# Fitting a minibinder to a dihydroneopterin aldolase/epimerase surface

The binder covered a surface made of a short helix bearing a tryptophan and a phenylalanine, the loop and strand that follow it, and a loop from much later in the chain. The target was a dihydroneopterin aldolase/epimerase domain-containing protein from Rhodospirillales, and the binder was a helical chain of 66 residues. All structures and binding outcomes here were computed, and none was checked by experiment.

Target sequence: MTEASSPTGLWDASRDYVRILLDNIRTEARVGLHPWEKFAEHPNPLRVRIELFAHSPRPETDAVFMDYDPLRAALKAWPTRPHTDLLETLAEELVALCFSLPRVEACRVSVQKTAIFNEIDAVGVELYRRRPEPLA

Starting binder: GFRELIEQFEQVPPRQFGMHADQLRIALDMYEAGDPRVTREDVEFVAERGQDALDAYRAEEARRRQ

At the start, the binder's helix 2 lay along the target's Pro35 to Pro45, with a salt bridge from binder Arg15 to target Glu28. Helix 3 reached the target's Trp36 and the loop around Phe117. Each round made one mutation in the working design, the best binder so far, and was judged against it.

## The target's Phe117 loop and Asn44 strand

Round 1 put leucine in place of Ala53, in helix 3. Under this mutation, predicted affinity for the target went up sharply. Alanine had only grazed the target's Asn118, whereas leucine lay against Ala115, Ile116, Phe117 and Asn118. The binder's Gln16 and Met19 also gained contacts, although its Asp52 lost a hydrogen bond to Asn118. The larger nonpolar side chain probably filled empty space beside a largely hydrophobic loop. This became the working design.

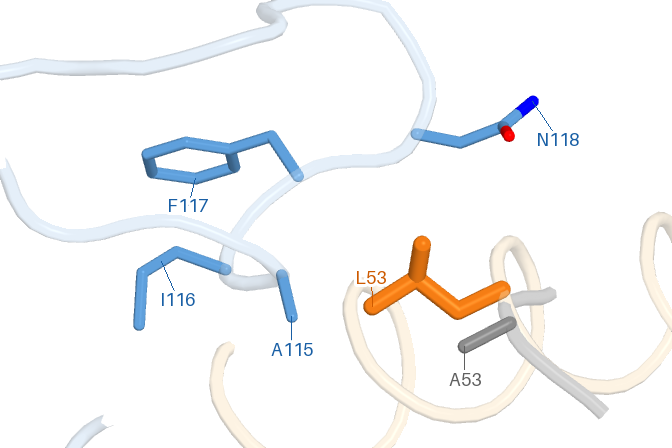
Leucine in place of Ala53 beside the target's Ala115 to Asn118, with the old side chain gray, the new one orange and target residues blue. These views use one predicted model apiece and draw its polar contacts as dashes; the text goes by what most predictions agree on, which may be fewer bonds.

Round 2 placed serine at the site of Gln23, in helix 2. The predicted consequence was weakened binding. Glutamine had rested on the target's Trp36 while hydrogen bonding to Asn44, and serine kept only the Trp36 contact. Though polar, it was probably too short to reach Asn44.

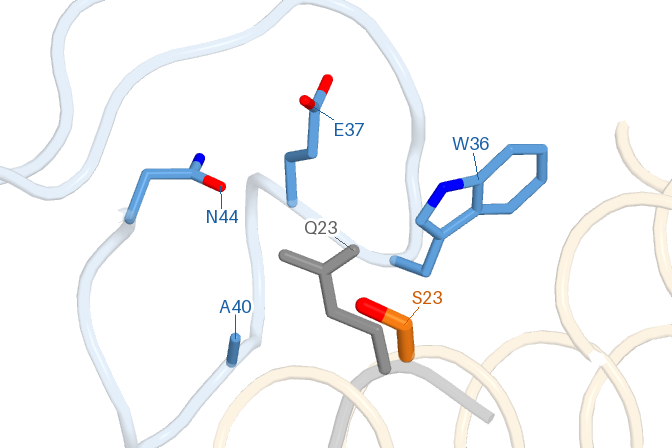
Serine in place of Gln23, with the target's Trp36, Glu37, Ala40 and Asn44.

Round 3 tested methionine in place of Arg49, in helix 3. Given this mutation, modelled binding dropped. Arginine had lain against the target's Ile116 and Phe117, but methionine met only Phe117. The binder's Met19 and His20 also came away from Ile116, suggesting that arginine helped seat its neighbours on the loop.

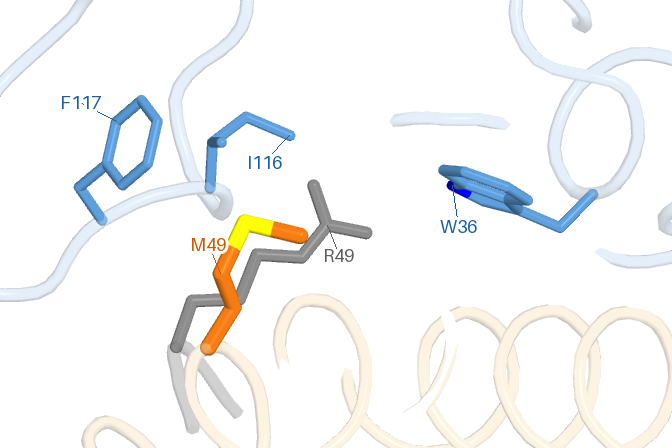
Methionine in place of Arg49, with the target's Trp36, Ile116 and Phe117.

Round 4 introduced tyrosine in place of His20, in helix 2, and predicted affinity went down steeply. In the working design, histidine made a hydrogen bond to the backbone of the target's Ala115 and touched Ile116. Tyrosine did neither and merely brushed Ala115, which the binder's Leu53 no longer reached. The larger ring may have fitted poorly against the loop.

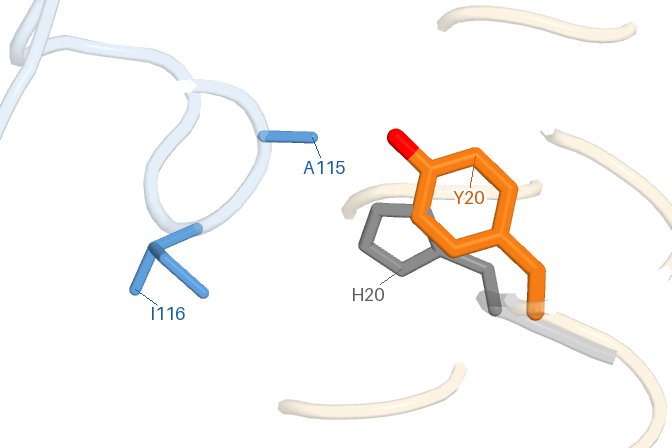
Tyrosine in place of His20, beside the target's Ala115 and Ile116.

Round 5 used leucine in place of Phe45, in helix 3, with weaker binding as the computed result. The binder's phenylalanine had met the target's Phe117, while leucine found no lasting partner. The hydrogen bond from binder Gln23 to target Asn44 disappeared too. Being hydrophobic was apparently insufficient without the reach and flat face of the ring.

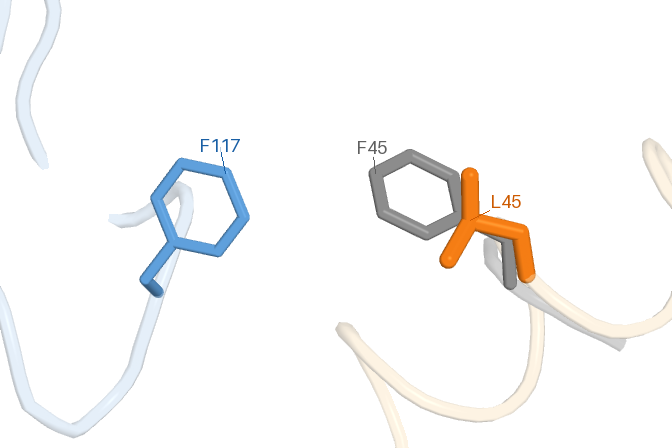
Leucine in place of the binder's Phe45, near the target's Phe117.

Round 6 put histidine in place of Asp52, in helix 3. Predicted binding dropped a long way. Aspartate had sat near the target's Glu119, a pairing of like charges, and histidine removed that pairing and touched Asn118. However, the binder's Met19 and His20 both lost Ile116, and Met19 lost Asn44. Accommodating the ring may have cost more than relieving the repulsion gained.

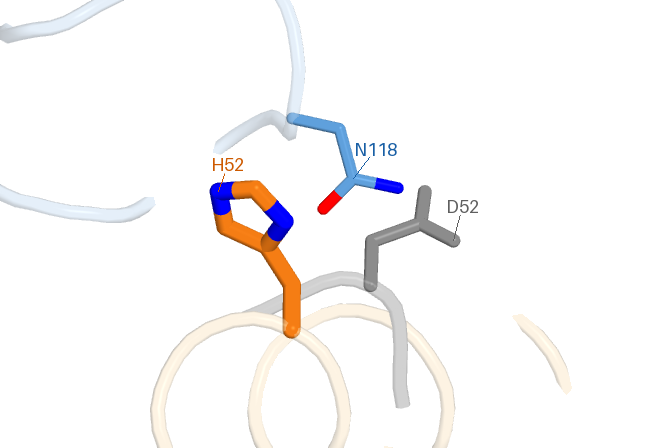
Histidine in place of Asp52, beside the target's Asn118.

## Around the target's Trp36

Round 7 brought in arginine in place of Asp42, in helix 3. Under this mutation, expected affinity went down. Both side chains touched the target's Trp36, so the visible differences lay elsewhere. Binder Arg37 gained the target's Pro35 as Val38 lost it, and the binder's Met30 and His20 left Phe39 and Ile116, respectively. The longer, oppositely charged side chain may have shifted the binder's seating.

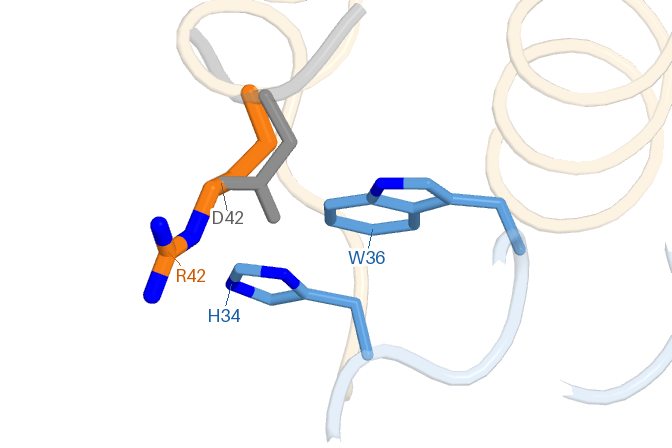
Arginine in place of Asp42, with the target's His34 and Trp36.

Round 8 tried valine in place of Ala27, in helix 2. The predicted consequence was greatly weakened binding. Alanine's methyl group had rested directly on the target's Trp36, and with valine the binder could not be placed reliably. That left no new contacts to read, but a plausible inference is that there was too little room for a branched side chain.

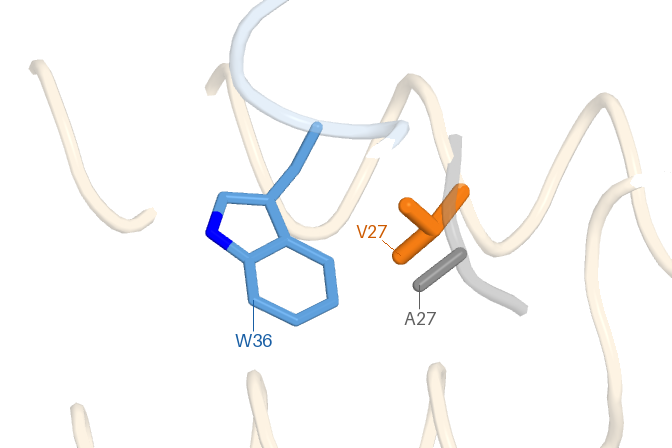
Valine in place of Ala27, beside the target's Trp36.

Round 9 set phenylalanine in place of Asp42, and modelled binding fell heavily. An aromatic ring can pair well with tryptophan, yet the aspartate's contact with the target's Trp36 gave way to a complex with no trustworthy arrangement. Together with the arginine result, this suggested that large side chains did not suit this position.

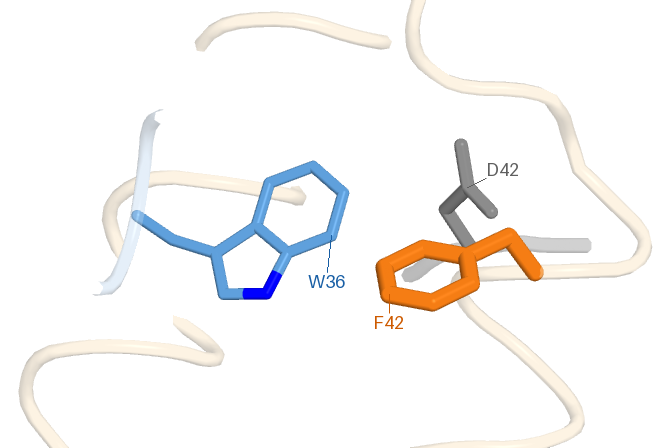
Phenylalanine in place of Asp42, beside the target's Trp36.

## The target's Ile116, Asn118 and Asn44

Round 10 put isoleucine in place of Arg49. Predicted affinity went down. Isoleucine touched the target's Ile116 and Phe117 just as arginine had, so its own partners did not explain the decline. As with methionine, the binder's Met19 and His20 lost Ile116, and here Gln23 also lost its hydrogen bond to Asn44. Arginine's length or charged tip may have supported the surrounding fit.

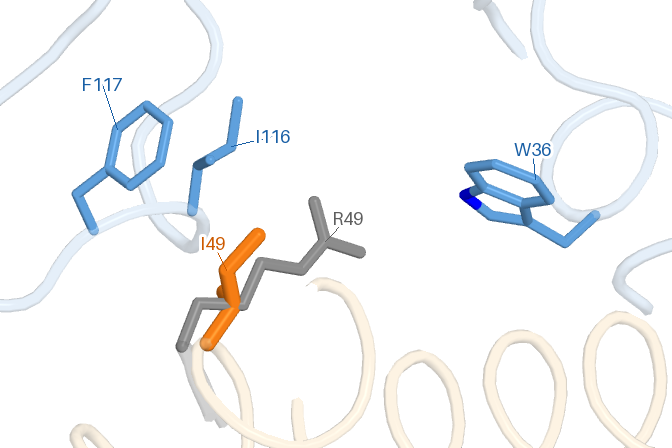
Isoleucine in place of Arg49, with the target's Trp36, Ile116 and Phe117.

Round 11 tested serine in place of Asp52. The computed consequence was essentially preserved binding. Serine removed the negative charge near the target's Glu119 and made only glancing contact with Asn118. The repulsion therefore seemed to cost little, and histidine's effect looked more like a matter of bulk. The working design kept its aspartate.

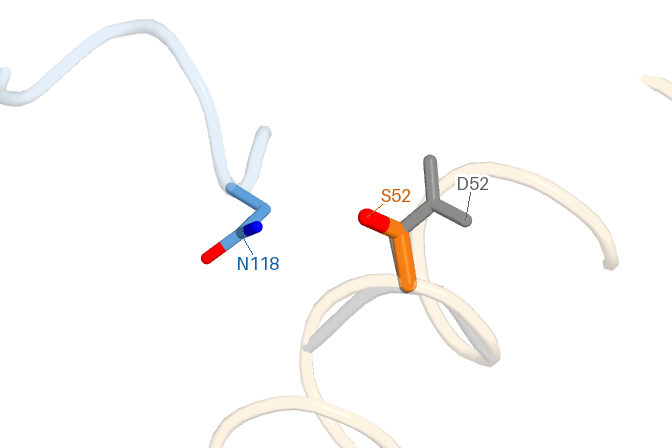
Serine in place of Asp52, near the target's Asn118.

Round 12 introduced asparagine in place of Gln23. Given this mutation, predicted binding dropped. Asparagine carries the same amide on a chain one carbon shorter, and it kept the contact with the target's Trp36 but lost the hydrogen bond to Asn44. The amide apparently needed glutamine's full reach.

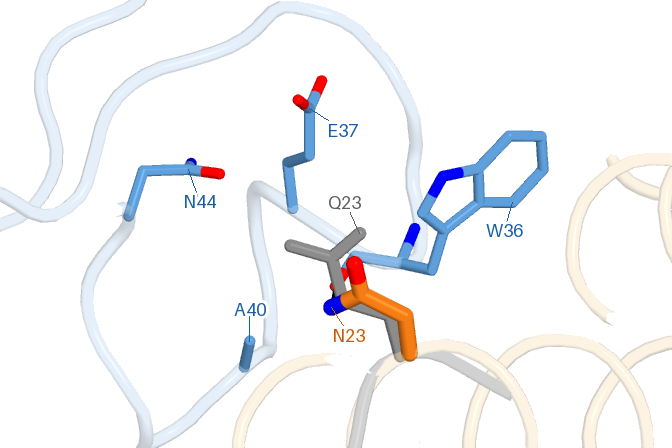
Asparagine in place of Gln23, with the target's Trp36, Glu37, Ala40 and Asn44.

Round 13 used histidine in place of Arg49, and expected affinity went down severely. The position of the binder on the target became uncertain, so nothing could be said about what replaced arginine's contacts with Ile116 and Phe117. A short, mostly uncharged ring was probably a poor substitute for a long, flexible, positive side chain.

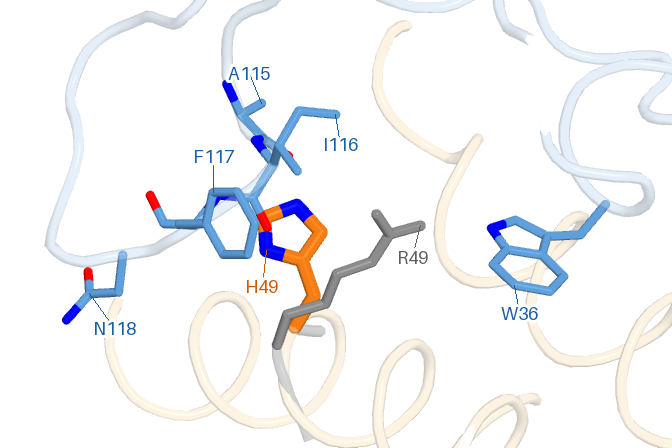
Histidine in place of Arg49, laid onto the earlier design's pose, with the target's Trp36 and Ala115 to Asn118.

## The target's short helix and Ala115

Round 14 put threonine in place of Gln23. The predicted consequence was much weaker binding. No dependable complex emerged to compare with glutamine's hold on the target's Trp36 and Asn44. Threonine is short, like serine, and also branches next to the backbone, which is unfavorable in helices and may explain its larger penalty.

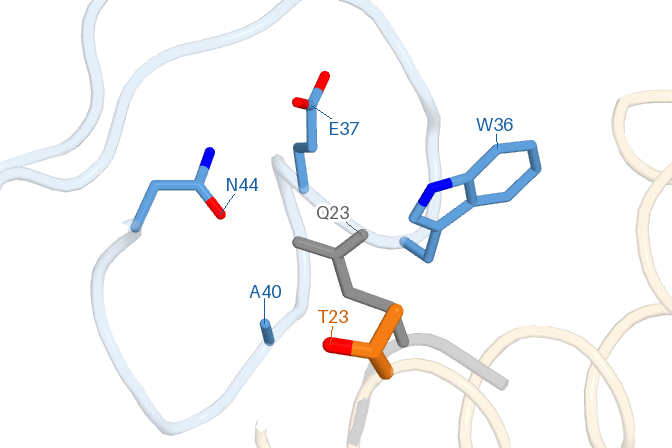
Threonine in place of Gln23, with the target's Trp36, Glu37, Ala40 and Asn44.

Round 15 tried tyrosine in place of Leu53, and modelled binding dropped. Tyrosine kept the target's Ala115 and Phe117 and added a hydrogen bond to the Phe117 backbone, but gave up leucine's contacts with Ile116 and Asn118. Binder His20 also lost its hydrogen bond to Ala115. With alanine apparently too small and tyrosine too large, leucine seemed the closest match to this space.

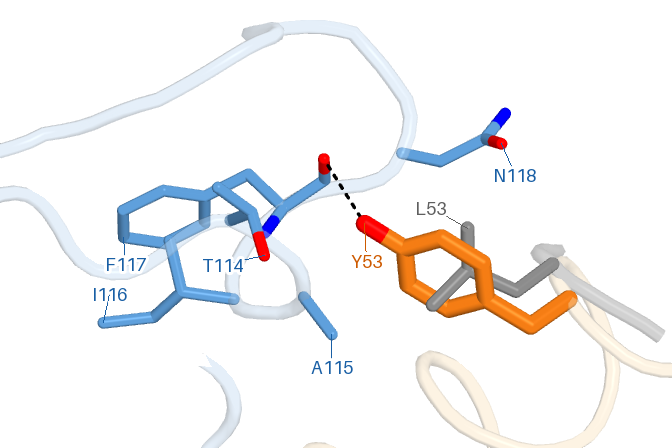
Tyrosine in place of Leu53, with the target's Thr114 to Asn118.

Round 16 brought in tryptophan in place of His20. Under this mutation, predicted affinity went down sharply. Tryptophan retained both the hydrogen bond to the target's Ala115 backbone and the contact with Ile116, so that bond alone was not enough. Elsewhere, binder Gln23 lost its bond to Asn44, Met19 left Ile116 and Val38 left Pro35. As with tyrosine, a bigger ring probably disturbed the fit.

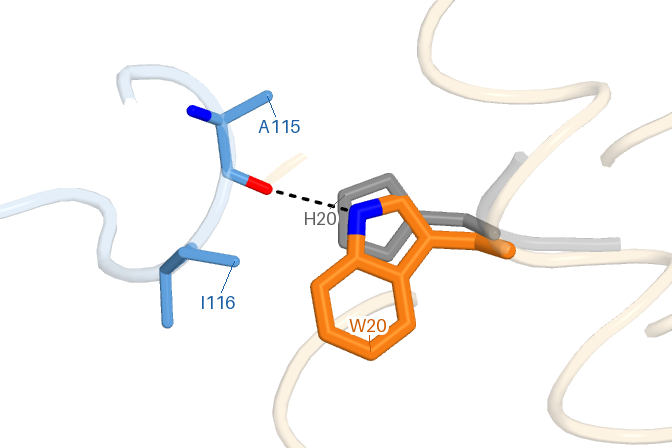
Tryptophan in place of His20, beside the target's Ala115 and Ile116.

Round 17 placed valine at the site of Ile26, in helix 2, with strengthened binding as the computed consequence. Valine met the same target residues as isoleucine: Trp36, Phe39 and Ala40. Binder Arg15 gained a backbone hydrogen bond to the target's His42, while Met19 lost Asn44 and Ile116. The contacts gave no clear cause, though removing one carbon may have let the helix settle more comfortably. This became the working design.

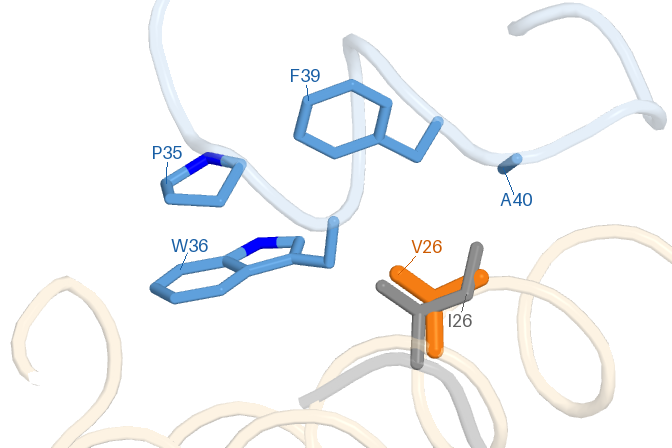
Valine in place of Ile26, with the target's Pro35, Trp36, Phe39 and Ala40.

Round 18 put glutamate in place of Gln23. Given this mutation, predicted binding dropped steeply. Glutamate has glutamine's length and still touched the target's Trp36, but it lost the hydrogen bond to Asn44 and brought a negative charge close to Glu37. The binder's Arg15 and Met19 also came off the target's His42. Length evidently had to be paired with a neutral amide.

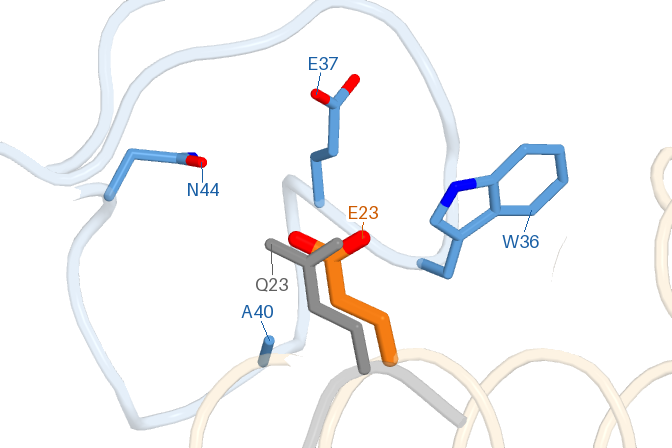
Glutamate in place of Gln23, with the target's Trp36, Glu37, Ala40 and Asn44.

## The whole interface

The best design carried two mutations, leucine in place of Ala53 and valine in place of Ile26. Its interface was modelled with confidence, and it was predicted to bind far better than the starting binder.

Final binder: GFRELIEQFEQVPPRQFGMHADQLRVALDMYEAGDPRVTREDVEFVAERGQDLLDAYRAEEARRRQ

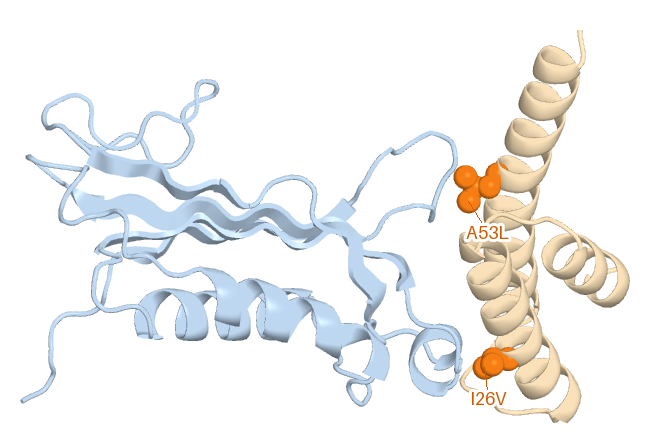
The whole final complex, with the target pale blue, the binder pale orange and the side chains that differ from the start as orange spheres.

Around the target's Trp36, the predictions favored compact side chains on the binder: valine at 26, alanine at 27, and aspartate at 42 over bulkier residues. They favored glutamine at 23, long enough to reach the target's Asn44 and uncharged beside Glu37. The binder's Arg15, Met19 and Asp22 held the target's His42 region, and Met30 and Val46 added nonpolar contacts, but these positions were never varied.

Along the target's Ala115 to Asn118, the predictions favored leucine at binder position 53 to cover the loop, an aromatic ring at 45 to meet Phe117, arginine at 49 to lie along Ile116 and Phe117, and histidine at 20 to bond with the Ala115 backbone. Position 52 accepted aspartate or serine about equally.

The changes to avoid, by these predictions, were larger rings at binder positions 20 and 53, added bulk at 27, 42 and 52, a shorter or acidic residue at 23, and the shorter replacements tried at 45 and 49. Overall, they favored side chains sized to their space, since a new contact did not help when neighbouring ones were lost to make it.